The target is cytochrome c oxidase assembly factor 6 homolog from Rhabditomorpha.

Target sequence: MSQPEPSLKSERRKCYEARDKYVDCIDKFLAQGKNEQEAEKACRAERKEFNGDCPTSWVNHFIRKYQFERYKKTLAEQGVNIADKNALSE

Starting nanobody, numbered sequentially along the chain: EVQLVESGGGLVQAGGSLRLSCVASGINSDLYFIAWYRQPPGNERDWVATILGEKLFYADSVKGRFTVSRDNAKNTLYLQMNSLEPEDTATYYCWDYNRDIWGQGTLVTVSS

Predicted starting complex, target first:
């Protein structure tokens, strides 16, 4: 991790709230049958707030983990196991 | 291969209730991202409700009347439909988002 964690509880809370708002927005559009590109376009404001309220390294890490967890669930549903810890690290 | 089978449809009077089931069978059918859609006669398929992980989403037209639940032990997703109205008449389908597979549907008819 190349950037330090926020040191204040209020700054961490603000970052996590922006993250959750962004993820909830993405999930809402995916839930209605939109693809990832459509959901990202619809959630650009939430993404901007997430980018602004969190360290860049945290944003990148959260988004990679969020997308990977969905991808892993897809592969497990097809009978493919991804137990490779390298897929979660960068 | 994974299959989805809907059941529980039928004829019900307005104001009544009905519970639909979507049973998943096959390898790795964990019901992580499943949606209910409905197709009224002569119309396009409309989104009704979705479970995504532990989150539930509902179309405005069914909020407060319909409830989604999941029983992973039975590989079954339920749609509890209360306070049914004639406009709820449709063939109801479940859809696995990740695999892009649909069930064959179950018909719900709500009479006045």
């Amino acid at each position: 991790m190349s950037q330090p964690e926020p040191s204040l509880k209020s700054e961490r809370r603000k970052c996590y709230e922006a993250r959750d708002k962004y993820v909830d927005c993405i999930d809402k559009f995916l839930a209605q049958g939109k693809n990832e590109q459509e959901a990202e376009k619809a959630c650009r404001a939430e993404r901007k707030e997430f980018n602004g309220d969190c360290p860049t390294s945290w944003v990148n890490h959260f988004i990679r983990k969020y997308q990977f967890e969905r991808y892993k669930k897809t592969l497990a549903e097809q009978g493919v196991n991804i137990a490779d810890k390298n897929a979660l690290s960068e | 291969e994974v299959q989805l089978v809907e059941s529980g449809g039928g004829l019900v009077q307005a104001g009544g209730s009905l519970r639909l089931s979507c049973v998943a069978s096959g390898i790795n059918s964990d019901l992580y991202f499943i949606a209910w859609y409905r197709q009224p006669p002569g119309n396009e398929r409309d989104w009704v409700a979705t479970i995504l992980g532990e989150k539930l989403f509902y179309a405005d037209s069914v909020k407060g009347r319909f409830t989604v639940s999941r029983d992973n032990a039975k590989n079954t997703l339920y749609l509890q439909m209360n306070s049914l109205e004639p406009e709820d008449t449709a063939t109801y389908y479940c859809w696995d988002y990740n695999r892009d597979i649909w069930g064959q549907g179950t018909l719900v008819t709500v009479s006045s």

All structures and outcomes below are computed predictions, and none has been confirmed by experiment.

The first round, L52I/Y97R, outperforms the starting design in silico. In CDR2, I52 keeps the contact with target D27 and also reaches A31. In CDR3, Y97 hydrogen-bonds to the backbone of target K34, whereas R97 bonds to both K34 and L30, plausibly because its guanidinium group can serve several carbonyls. Binder N98 gains a backbone hydrogen bond to target Q78, while binder N28 loses target A76 and E77. Both replacements are carried forward in the current lead.

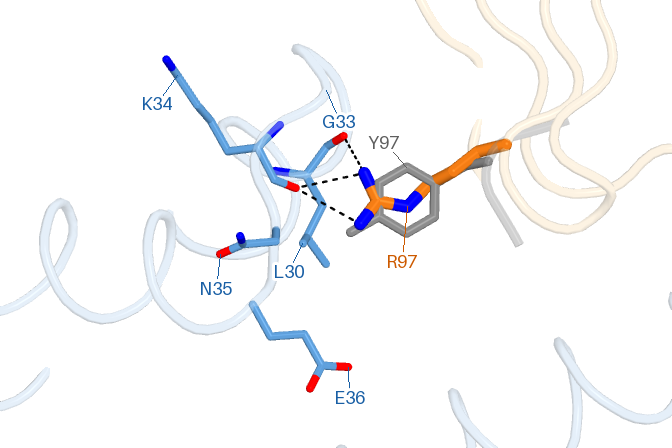
Y97R beside target L30, G33, K34 and N35, with the old side chain in gray, the new one in orange and target residues in blue. These views use one predicted model apiece and draw its polar contacts as dashes; the description keeps to bonds found in a majority of the models.

Y32W/T50E is predicted to be very harmful and is dropped. In the lead, Y32 of CDR1 rests against target K73 and E77, and T50 of CDR2 touches target A31 and bonds to its backbone. The variant cannot be placed reliably. Tryptophan may be too large, or glutamate unable to replace the threonine's hydrogen bond.

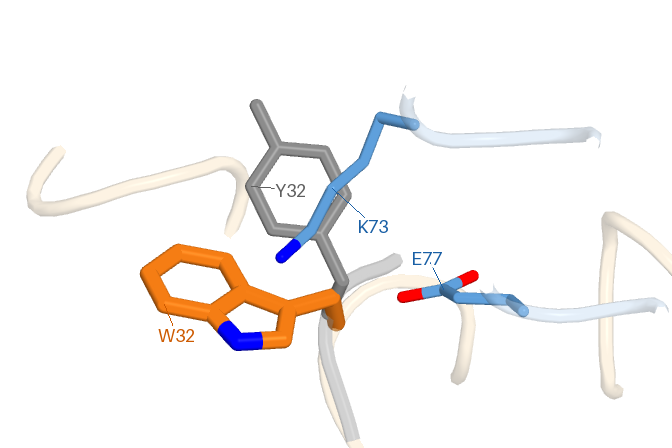
Y32W laid onto the earlier design's pose, near target K73 and E77.

With Y32S/I34M, the design outperforms the lead in silico and replaces it. S32 retains the contact with target K73 and the backbone hydrogen bond to E77, and trades the ring's packing on E77 for another hydrogen bond. A small hydroxyl side chain appears to suit this acidic residue. Binder position 34 has no stable contact before or after, so its share is unknown.

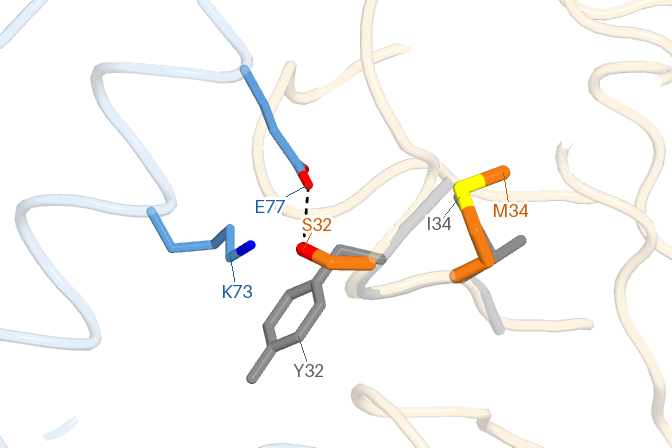
Y32S and I34M with target K73 and E77.

D30V/N98V underperforms by a wide margin in silico. Binder position 30 only grazes target E77 as either residue. N98 hydrogen-bonds to target T74 and E77, and through its backbone to Q78, while V98 lies against T74 and E77 with none of these bonds. Losing that polar network is the likelier cause, and the lead stands.

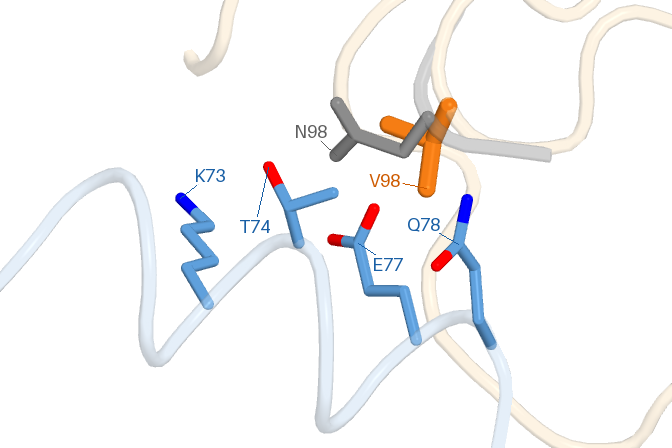
N98V among target K73, T74, E77 and Q78.

The next round, S29R/S32Y, is predicted to be strongly harmful. In CDR1, S29 hardly reaches the target, and R29 settles against target E77 and G79 without forming a salt bridge. The restored tyrosine packs on K73 and E77 but lacks the serine's extra hydrogen bond, which may explain part of the decline. Neither replacement is kept.

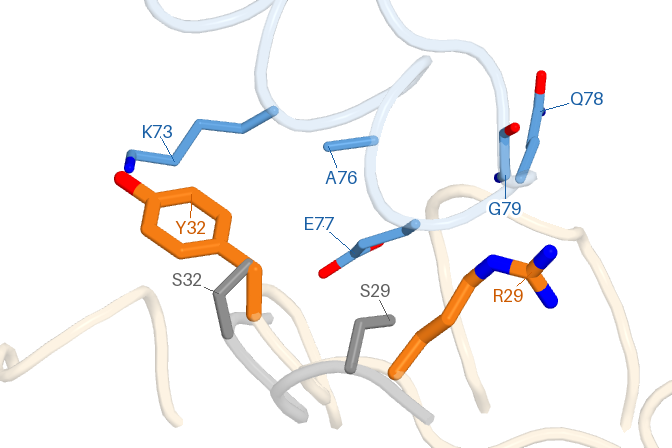
S32Y and S29R near target K73, A76, E77 and G79.

S29K/S32P greatly underperforms the lead in silico. K29 finds no lasting partner. P32 touches target E77 but loses K73 and both hydrogen bonds, as expected of a residue with neither a hydroxyl nor a backbone NH. Binder N98 also loses its bonds to target T74 and Q78, suggesting that the disturbance spreads to CDR3.

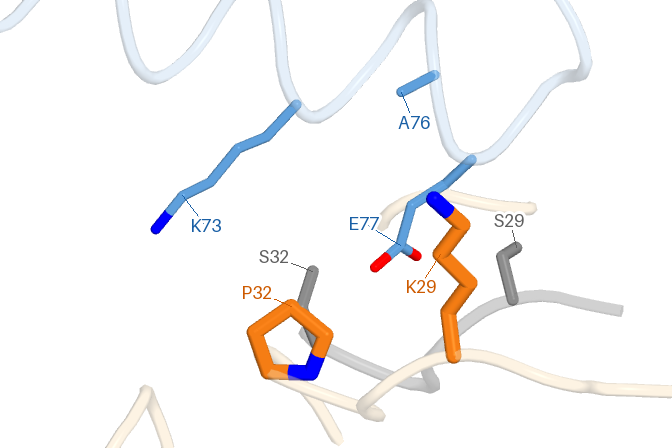
S32P and S29K near target K73, A76 and E77.

For S32H/R97L, the predicted effect is severely harmful. The pair alters both the serine that bonds to target E77 and the arginine that bonds to the backbone of target L30 and K34. Leucine's side chain cannot donate hydrogen bonds, but with no dependable model of the complex, the loss cannot be assigned to either position.

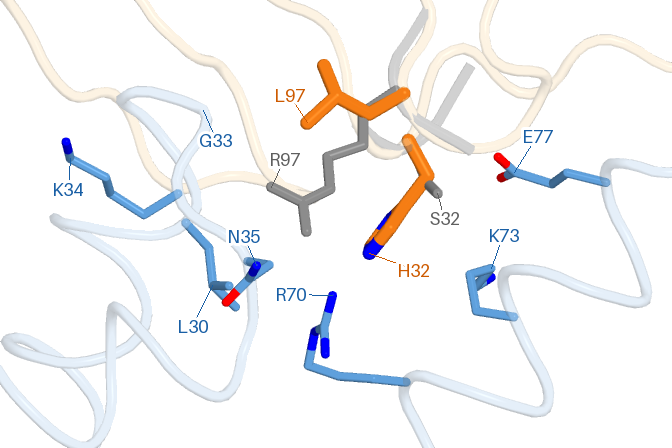
R97L and S32H laid onto the earlier design's pose, near target L30, K34, K73 and E77.

D30S/S32F underperforms in silico, though less sharply. S30 forms a hydrogen bond to target E77, which D30 only skimmed. F32 keeps the contact with target K73 but gives up both bonds to E77. The loss at position 32 seems to outweigh any gain at 30, and the lead is unchanged.

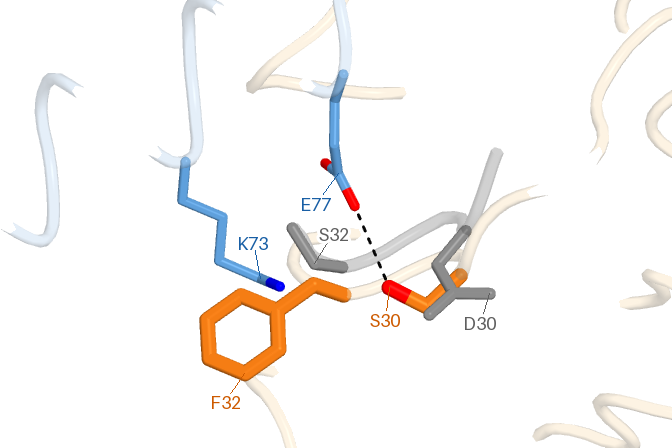
S32F and D30S with target K73 and E77.

Although it resembles the lead chemically, R97H/R99K is predicted to be very harmful. H97 makes no consistent contact, perhaps being too short to reach the backbone of target L30 and K34. In CDR3, K99 forms a salt bridge with target E77 but loses the arginine's bond to that residue's backbone. Binder S32 and Y37 also lose their bonds to target E77 and Q32, respectively, and binder D30 now sits close to the like charge of E77. The new salt bridge does not appear to compensate.

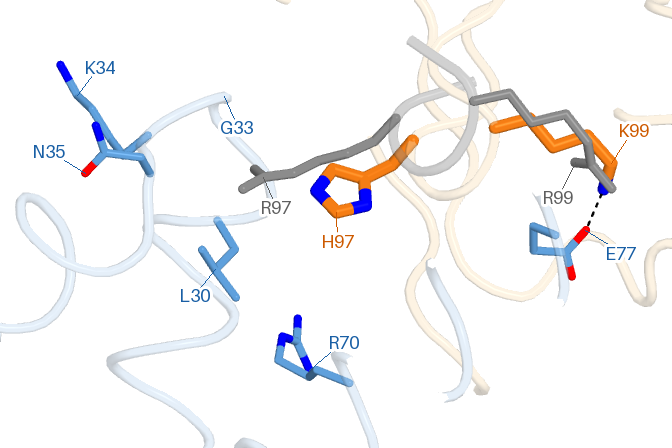
R97H and R99K with target L30, K34, N35 and E77.

F57R/R97F falls far below the lead in silico and yields no trustworthy placement. In the lead, F57 of CDR2 lies across target D27, K28 and A31. An arginine there would bring positive charge near K28, while phenylalanine at 97 has no side-chain donor for the target backbone. Either could account for the result.

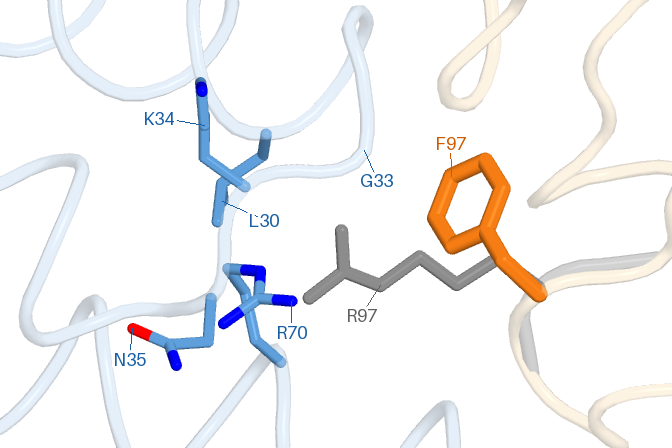
R97F laid onto the earlier design's pose, near target L30, G33, K34 and N35.

D30S/L31Y is predicted to be helpful and becomes the current lead. S30 hydrogen-bonds to target E77 and packs against it, replacing an acidic side chain that would be expected to repel it. Binder position 31 is only marginally in contact with E77 as leucine or tyrosine. The contacts point to the serine, although no variant isolates it. Unlike in the earlier round with D30S, S32 remains in place here.

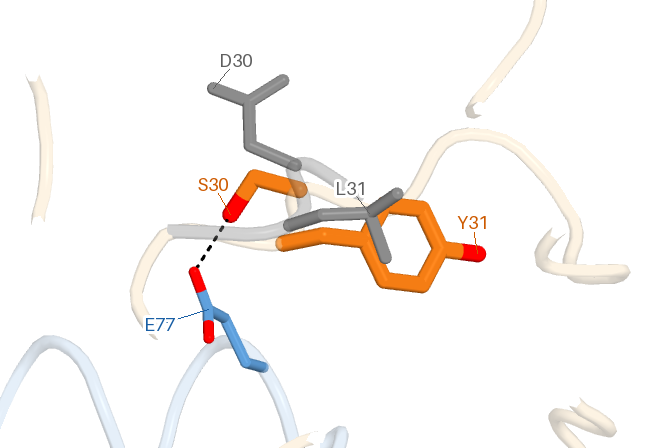
D30S and L31Y beside target E77.

In silico, S30T/F33I underperforms the new lead heavily, and the model finds no convincing arrangement. Threonine keeps the hydroxyl at binder position 30 but adds a methyl group that may hinder its approach to target E77. In CDR1, F33 covers target L30 and A31, a nonpolar patch that the smaller, branched isoleucine may fit less well.

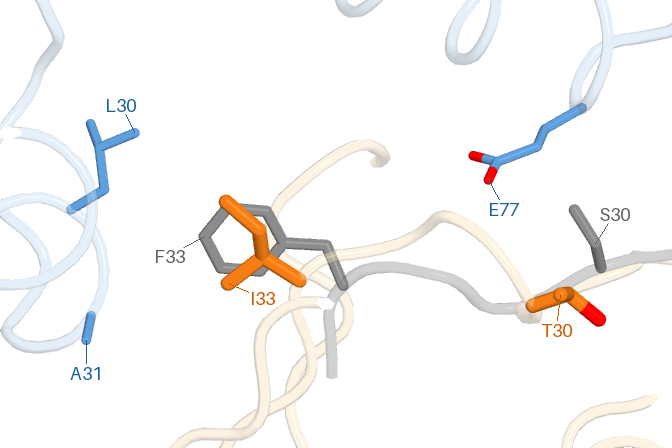
F33I and S30T with target L30, A31 and E77.

Pairing the same threonine with an acid, S30T/N98D is predicted to be strongly harmful. T30 leaves target E77 and just brushes K73. D98 forms a salt bridge with K73 in place of the asparagine's bonds to T74, E77 and Q78. Binder R99 gains a salt bridge with E77 and binder D96 is no longer near that like charge, but R97 loses its hold on target L30 and K34. The better charge pairing seems a poor exchange for these hydrogen bonds.

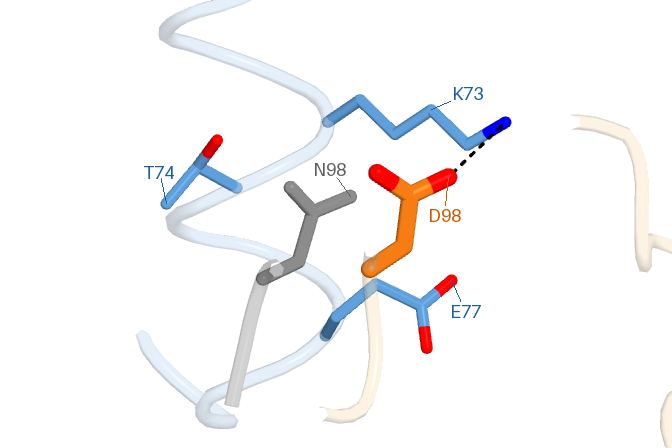
N98D with target K73, T74 and E77.

F33M/N98S also greatly underperforms in silico, leaving the new contacts uncertain. Flexible methionine may cover target L30 and A31 less well than the ring does, and serine may be too short to bridge target T74 and E77 as asparagine does. The two effects cannot be separated.

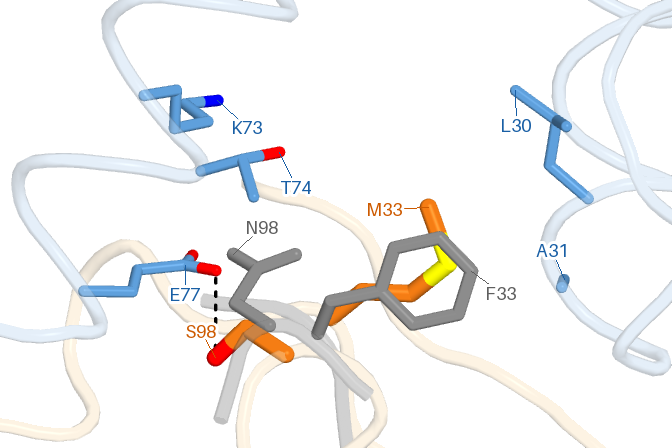
N98S and F33M with target L30, A31, T74 and E77.

The prediction for S30T/K55V is very harmful, with no credible complex. In the lead, K55 of CDR2 forms salt bridges with target D24 and D27, which valine cannot do. However, every variant carrying T30 has fared badly, so the lysine's own contribution remains unresolved.

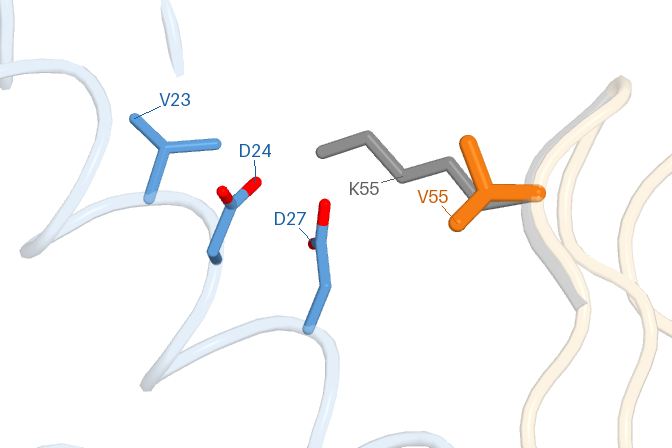
K55V laid onto the earlier design's pose, near target V23, D24 and D27.

Y31W/S32G underperforms the lead markedly in silico. W31 stays at the fringe of target E77, like the tyrosine. G32 keeps the backbone bond to E77 but loses the other hydrogen bond and the contact with target K73. Binder N98 now packs on E77 but loses its bond to T74, and binder S30 no longer packs on E77. Small size alone therefore seems insufficient at position 32.

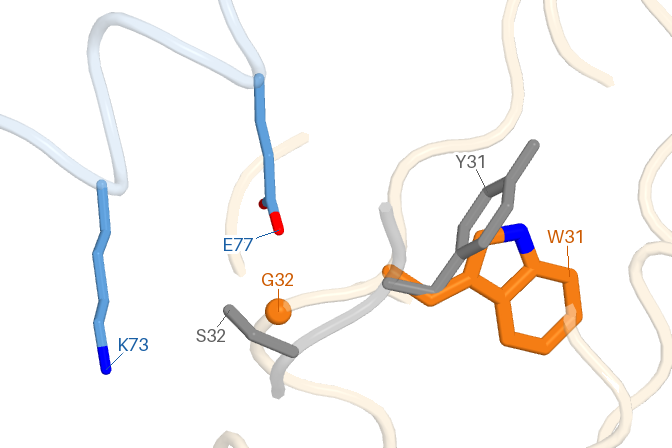
S32G and Y31W with target K73 and E77.

The best design overall carries D30S/L31Y/Y32S/I34M/L52I/Y97R. It far outperforms the starting nanobody in silico, and its interface is predicted with confidence.

Final sequence: EVQLVESGGGLVQAGGSLRLSCVASGINSSYSFMAWYRQPPGNERDWVATIIGEKLFYADSVKGRFTVSRDNAKNTLYLQMNSLEPEDTATYYCWDRNRDIWGQGTLVTVSS

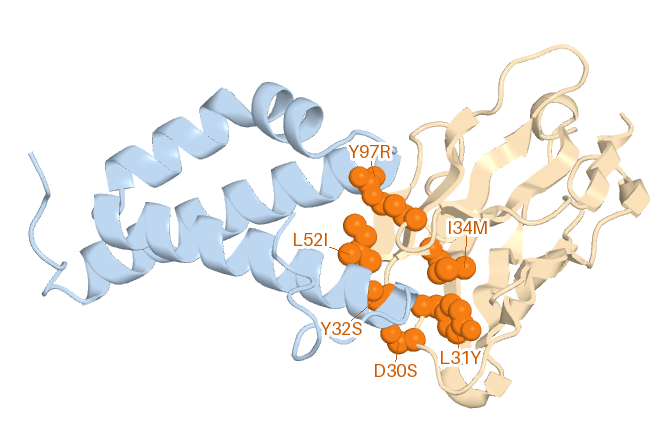
The whole final complex, with the target in pale blue, the binder in pale orange and side chains that differ from the start as orange spheres.

The predictions favor a binder that engages two parts of this target, though paired replacements leave individual contributions inferred. Along target D24 to K34, they favor nonpolar cover around L30 and A31 from binder F33, W47, I52 and F57, and a positive K55 facing D24 and D27. The exposed target backbone there takes hydrogen bonds from binder T50 and framework residues Y37 and W47, and from a long donor at 97, where arginine is preferred.

Around target K73 to Q78, the predictions favor hydrogen bonds centered on E77, from serines at binder positions 30 and 32, a neutral amide at 98 and arginine at 99. They disfavor rings, proline or glycine at 32, threonine at 30, swapping out F33, R97 or N98, and gaining salt bridges at the expense of established hydrogen bonds.